Target, UniProt C3MJB8: MRIKNKIKKRIIELIELAYITARKGDLELAREYIKLAEMYSRKGRIKIPLKYKRMFCRKCYTPLITGVTERRRIRSKILIRTCLICNWQRRYVLSRNKGSNKEN

Starting antibody Fv: VH: EVQLLESGGDLVQPGGSLRLSCAASGFTFSDYAMSWVRQAPGKGLEWVSWISGSGYSTDYADSVKGRFTISRDNSQNTLYLQMNSLRVEDTAVYICAREDYEFWSGYYYFDHWGQGTLVTVSS VL: DIQMTQSPSSLSASVGDRVTITCRASQSISSYLAWFQQKPGKAPKSLIYAASSRQSKVPTQFSGSGSGTDFTLTISSLQPEDFATYYCQQSYSTPLTFGGGTKVEIK

Co-folded model of the target and the binder:
């Protein structure tokens, strides 16, 4: 229990650090932080929280920075996020019970 | 209603220390990154420090690195700024600001500001 | 560090005038730019985020445009309550930085 909490903290720290690193322009190092967070998640059998899972491309592990490493488009209540590095897409259906920190 | 209430501003001598607090209410505090921003009398806005919603990541303006420490207590909905080795040029109104992330747009911005607390560093 | 150059530093205008304030970043910040209004003795008020998105309850005379390095705040018809100081701010990366401010004064 205590060890799992420490590993979860480390996973979150790495993903936050990756995002900061990517915004400062070092995408290679940022990807290595994400890969390390994924390794800790797999070995510790700890799920990465959804908030943090949405912060990076699941194909190439690039942190997703809107307008820089990803493009966003909304069509018919579907958000489409496209990684500009590897062109991987993910679609999100708008819901009254999900979305930004502002709406529940 | 979102409220941010700063406290702890005071008159201190150069080399002194002070701890500022920002009490947050009306929202889930741990969901939001927070910043301290300062404004010297008659001057513009200057960002001082930032902390992630988790509290695990921080950053600082070069002018305060090594002297100031930002922290938060998510169980008490409170943001802190520990200020050490204060200098005359640190004299300012210190304002806490909430940073929102809008998932559907993907952008960050300060959406709420406190009224500030005055720190005066004078010999 | 990303420098934000805001101009003009002040301007005089009359009610009803169209006012344009510019902000230039020293490197691309995509659309990570916000505009704030501040009246003397008051906290800043958020007007625009993401370069062009108006905050809720912000009057429609305020609009923002630009991306990359060059950004503009436009007040299409200046109202009496719009006399204030305006700041741009980049939210792209730390250290977060503000423009020097533009004081909009009554003519």
């Amino acid at each position: 229990m205590r060890i799992k909490n420490k590993i979860k903290k480390r996973i979150i720290e790495l993903i936050e650090l990756a995002y900061i690193t990517a915004r400062k322009g070092d995408l290679e190092l940022a990807r290595e932080y994400i890969k390390l967070a994924e390794m800790y998640s797999r070995k510790g059998r700890i799920k990465i929280p959804l908030k943090y899972k949405r912060m990076f491309c699941r194909k190439c592990y690039t942190p997703l920075i809107t307008g820089v490493t990803e493009r966003r488009r909304i069509r018919s209540k579907i958000l489409i996020r496209t990684c500009l590095i590897c062109n991987w897409q993910r679609r999100y259906v708008l819901s009254r019970n999900k979305g930004s920190n502002k709406e529940n | 209603e979102v409220q941010l209430l700063e406290s702890g501003g005071d008159l201190v001598q150069p080399g002194g220390s002070l701890r500022l607090s920002c009490a947050a209410s009306g929202f889930t505090f741990s969901d939001y990154a927070m910043s301290w921003v300062r404004q010297a009398p008659g001057k513009g806005l200057e960002w001082v420090s930032w902390i992630s919603g988790s509290g695990y990541s921080t950053d600082y303006a070069d002018s305060v690195k090594g002297r100031f420490t930002i922290s938060r207590d998510n169980s008490q909905n409170t943001l802190y700024l520990q200020m050490n080795s204060l200098r005359v040029e640190d004299t300012a109104v210190y304002i806490c600001a909430r940073e929102d992330y809008e998932f559907w747009s993907g952008y960050y911005y300060f959406d709420h500001w406190g009224q500030g607390t005055l720190v005066t560093v004078s010999s | 560090d990303i420098q934000m150059t805001q101009s003009p530093s002040s301007l005089s205008a009359s009610v009803g005038d169209r006012v344009t304030i510019t902000c230039r970043a020293s490197q691309s910040i995509s659309s990570y730019l916000a505009w704030f209004q501040q009246k003397p003795g008051k906290a800043p008020k958020s007007l625009i985020y993401a370069a062009s998105s108006r905050q809720s309850k912000v009057p429609t005379q305020f609009s923002g445009s630009g991306s990359g390095t060059d950004f503009t705040l436009t007040i299409s018809s200046l109202q009496p309550e719009d006399f204030a100081t305006y700041y741009c701010q980049q939210s792209y990366s730390t250290p977060l930085t503000f423009g020097g401010g533009t004081k909009v004064e009554i003519k």

The site spanned a target helix (K9 to K24), a loop (I65 to V68) and strands carrying R72, L79 and Y92. Binder residues are marked HC (heavy chain) or LC (light chain), and unmarked residues are the target's. Numbering is sequential along each chain. All structures and outcomes here were computed, and none was measured in an experiment.

## Mutant 1

HC S57A + HC E102D replaced a serine hydrogen-bonded to E16 and a glutamate with no stable contact. Predicted affinity was about the same, so the start remained the reference. HC A57 lay against L17, while HC D102 found no partner. That particular bond to E16 seemed dispensable.

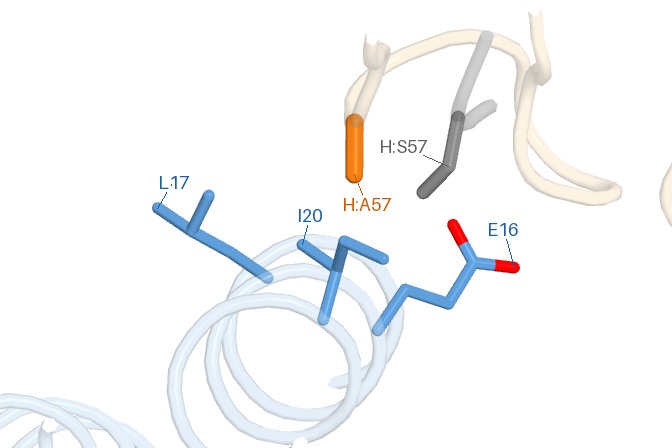
HC S57A near E16, L17 and I20, with the old side chain gray, the new one orange and target residues blue. Only one of the repeated predictions is pictured each time, with dashes for its possible hydrogen bonds; a bond that most other predictions lack is treated as absent in the text.

## Mutant 2

HC E99D + HC E102D shortened two glutamates, neither in steady contact with the target. Computed binding hardly moved. Only HC D102 brushed the target, at S100 and N101, suggesting that both positions were peripheral.

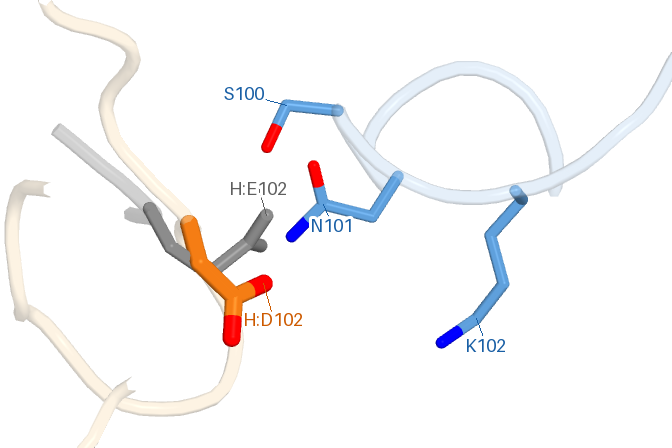
HC E102D with S100, N101 and K102.

## Mutant 3

HC S52Y + LC S91I replaced serines that hydrogen-bonded to E16 and, through the backbone, to R23, respectively. The mutant ranked worse. LC I91 kept its backbone bond, whereas HC Y52 rested on E16 and I20 without bonding. Losing a small, well-placed donor to the carboxylate was a plausible cause, though this pair could not isolate it.

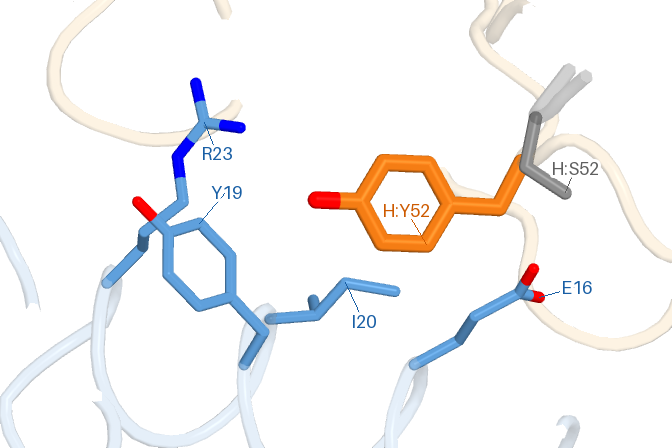
HC S52Y with E16, Y19, I20 and R23.

## Mutant 4

HC E102D + LC S93N changed the unengaged glutamate and a serine resting on R23. Predicted affinity was higher, and this became the reference. HC D102 stayed unengaged, while LC N93 kept the packing and added a hydrogen bond to the R23 backbone. The amide's longer reach may have helped, but neither substitution was tested alone.

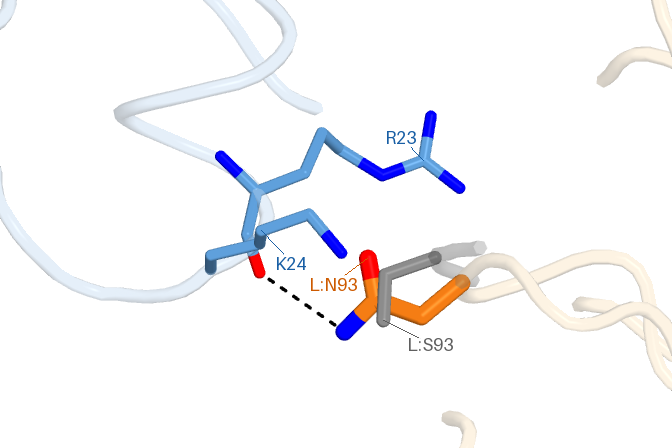
LC S93N beside R23 and K24.

## Mutant 5

HC S105T + LC N93S altered a serine grazing T66 and R72 and removed the asparagine bonded to R23. The modelled interaction held level. HC T105 remained marginal and LC S93 lacked the bond, which argued against that bond alone explaining the previous gain.

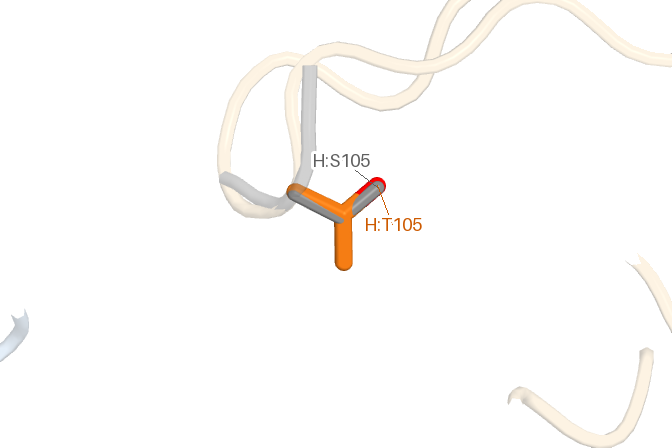
Close-up of HC S105T.

## Mutant 6

HC A33R + LC N93S paired the same reversion with replacement of an alanine that skimmed N104. The ranking was essentially unchanged. The binder shifted on the target, HC R33 found no stable partner, and LC S93 only brushed R23. Contacts gained and lost elsewhere may have cancelled out.

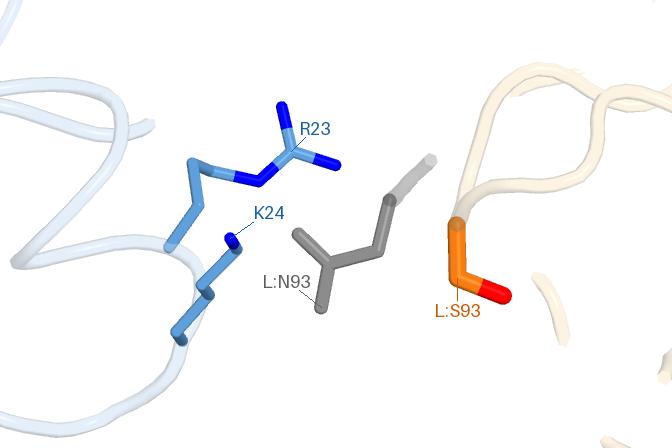
LC N93S beside R23 and K24.

## Mutant 7

LC S30R + LC Y32W changed a serine at the edge of T66 and G67, and a tyrosine that touched T66 and bonded to its backbone. Computed binding stayed about level. LC R30 hydrogen-bonded to the G67 backbone and met V68, while LC W32 kept the T66 bond and added R23. HC W104 lost contact with L79, possibly offsetting these additions.

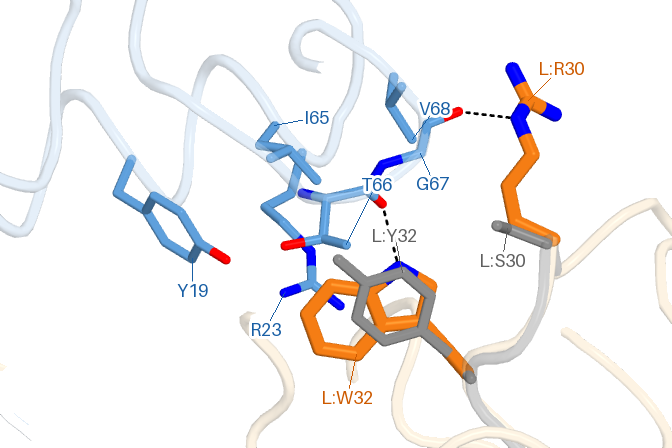
LC S30R + LC Y32W with Y19, R23 and I65 to V68.

## Mutant 8

LC S30R alone replaced the serine skimming T66 and G67. Predicted affinity was slightly higher, making this the reference. The arginine bonded to the G67 backbone and lay along G67 and V68. Its length probably let it engage a loop that serine could scarcely reach.

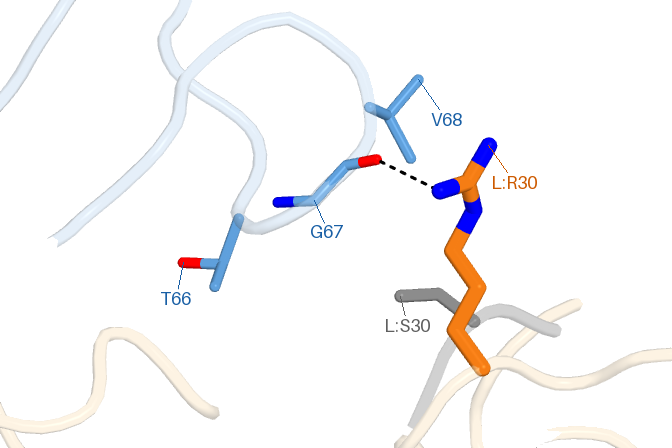
LC S30R with T66, G67 and V68.

## Mutant 9

HC S52Y, now by itself, removed a hydroxyl bonded to E16. The modelled interaction got weaker. Tyrosine again leaned on E16 and I20 without the hydrogen bond, so added surface apparently could not replace serine's polar fit.

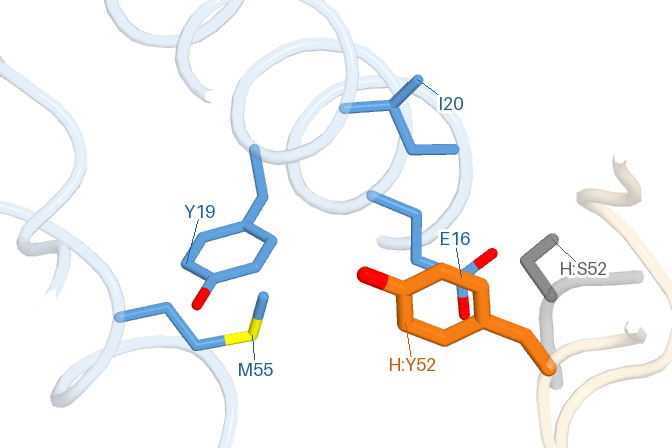
HC S52Y with E16, Y19, I20 and M55.

## Mutant 10

LC Y32W + LC N93S replaced the tyrosine bonded to the T66 backbone and an asparagine that, in this reference, only grazed R23. It ranked about the same. LC W32 kept the bond and packed against T66, while LC S93 stayed marginal. Either aromatic donor seemed adequate at LC 32.

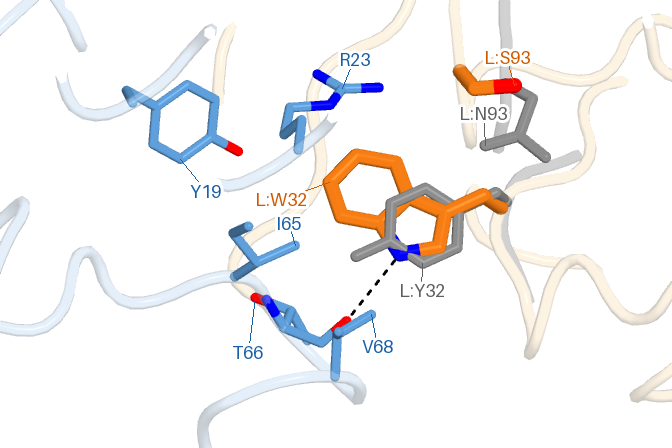
LC Y32W + LC N93S with Y19, R23, I65, T66 and V68.

## Mutant 11

Next came HC S57T + HC D59E + HC S105Q + LC Y32W + LC L96Y. In the reference, HC S57 only brushed I20, as HC D59 did K24 and HC S105 did T66 and R72. LC Y32 bonded to the T66 backbone, and LC L96 had no stable contact.

Computed binding went up slightly, and all five passed into the reference. HC T57 hydrogen-bonded to E16, HC E59 touched I20 and formed a salt bridge with K24, and LC W32 covered I65 and T66 while keeping its bond. HC Q105 and LC Y96 made only glancing contact. Nearby, LC N93 regained its R23 bond and LC T94 bonded to K24. A closer fit to the helix may have helped, but no single substitution could be credited.

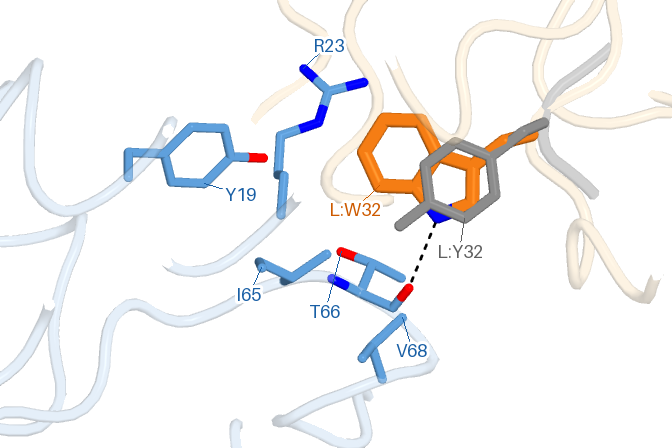
LC Y32W with Y19, R23, I65, T66 and V68.

## Mutant 12

HC S30D + HC Y32H + LC N93S changed an unengaged serine, a tyrosine bonded to K102 and the asparagine bonded to R23. Predicted affinity barely changed. Both bonds disappeared, as did the one from LC T94 to K24, suggesting that these contacts contributed little.

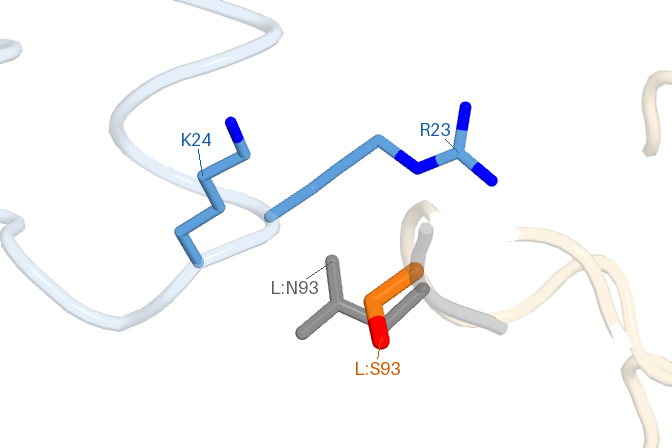
LC N93S with R23 and K24.

## Mutant 13

HC W104E replaced a tryptophan that lay on L79, V93 and L94 and bonded to R72 through its backbone. The modelled interaction was about as strong as before. Glutamate retained that bond and touched I74 and L94, so the backbone may have mattered more than the ring.

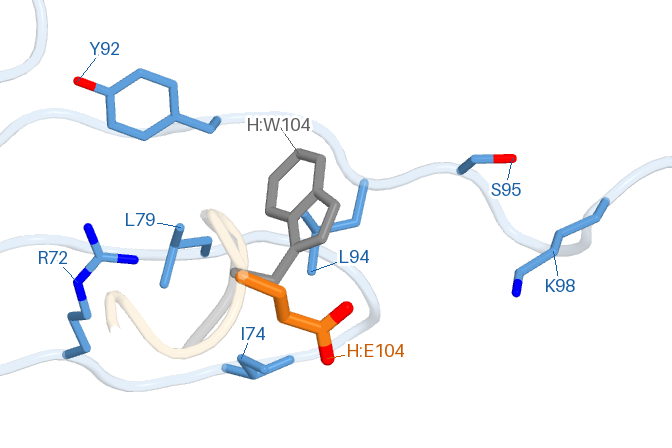
HC W104E with R72, I74, L79, Y92, L94, S95 and K98.

## Mutant 14

HC W50I + HC Y56K + HC E59Y changed a tryptophan grazing I20, a tyrosine spanning K9, I12 and E13, and the glutamate paired with K24. Computed binding went down sharply. HC I50 had no steady contact, HC K56 reached only E13, and HC Y59 touched I20 and K24 without a salt bridge. HC T57 also lost E16. The combined losses along the helix were the likely cause, though individual shares were unresolved.

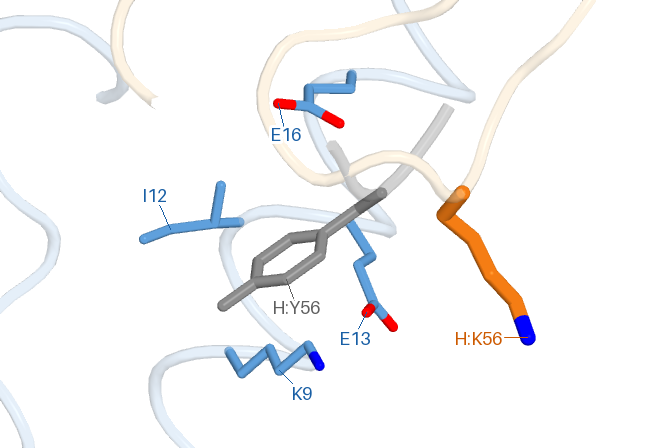
HC Y56K with K9, I12, E13 and E16.

## The resulting design

Mutant 11 was the best overall and ranked far better than the start. It carried HC S57T + HC D59E + HC E102D + HC S105Q + LC S30R + LC Y32W + LC S93N + LC L96Y.

Final sequence: VH: EVQLLESGGDLVQPGGSLRLSCAASGFTFSDYAMSWVRQAPGKGLEWVSWISGSGYTTEYADSVKGRFTISRDNSQNTLYLQMNSLRVEDTAVYICAREDYDFWQGYYYFDHWGQGTLVTVSS VL: DIQMTQSPSSLSASVGDRVTITCRASQSIRSWLAWFQQKPGKAPKSLIYAASSRQSKVPTQFSGSGSGTDFTLTISSLQPEDFATYYCQQSYNTPYTFGGGTKVEIK

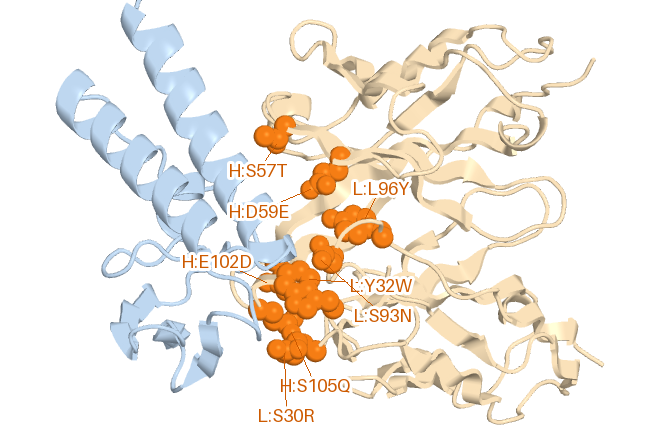
The final complex, with the target pale blue, the binder pale orange and substituted side chains as orange spheres.

Along the helix, the predictions favor small hydroxyl donors around E16 (HC S52, HC S54 and, less critically, HC T57), an aromatic at HC 56, and an acid at HC 59 facing K24. The last two preferences rest on combined substitutions. At the loop, they favor a long donor such as arginine at LC 30 and either tyrosine or tryptophan at LC 32.

HC F103 against R54, L79 and Y92, HC Y101 at R72, and backbone bonds from LC S91 and LC Y92 to R23 also carried the modelled interface, though their importance was not isolated. HC 104 and HC 105 tolerated change. The predictions argue against a bulky ring at HC 52, and against stripping the helix of its aromatic packing and salt bridge together.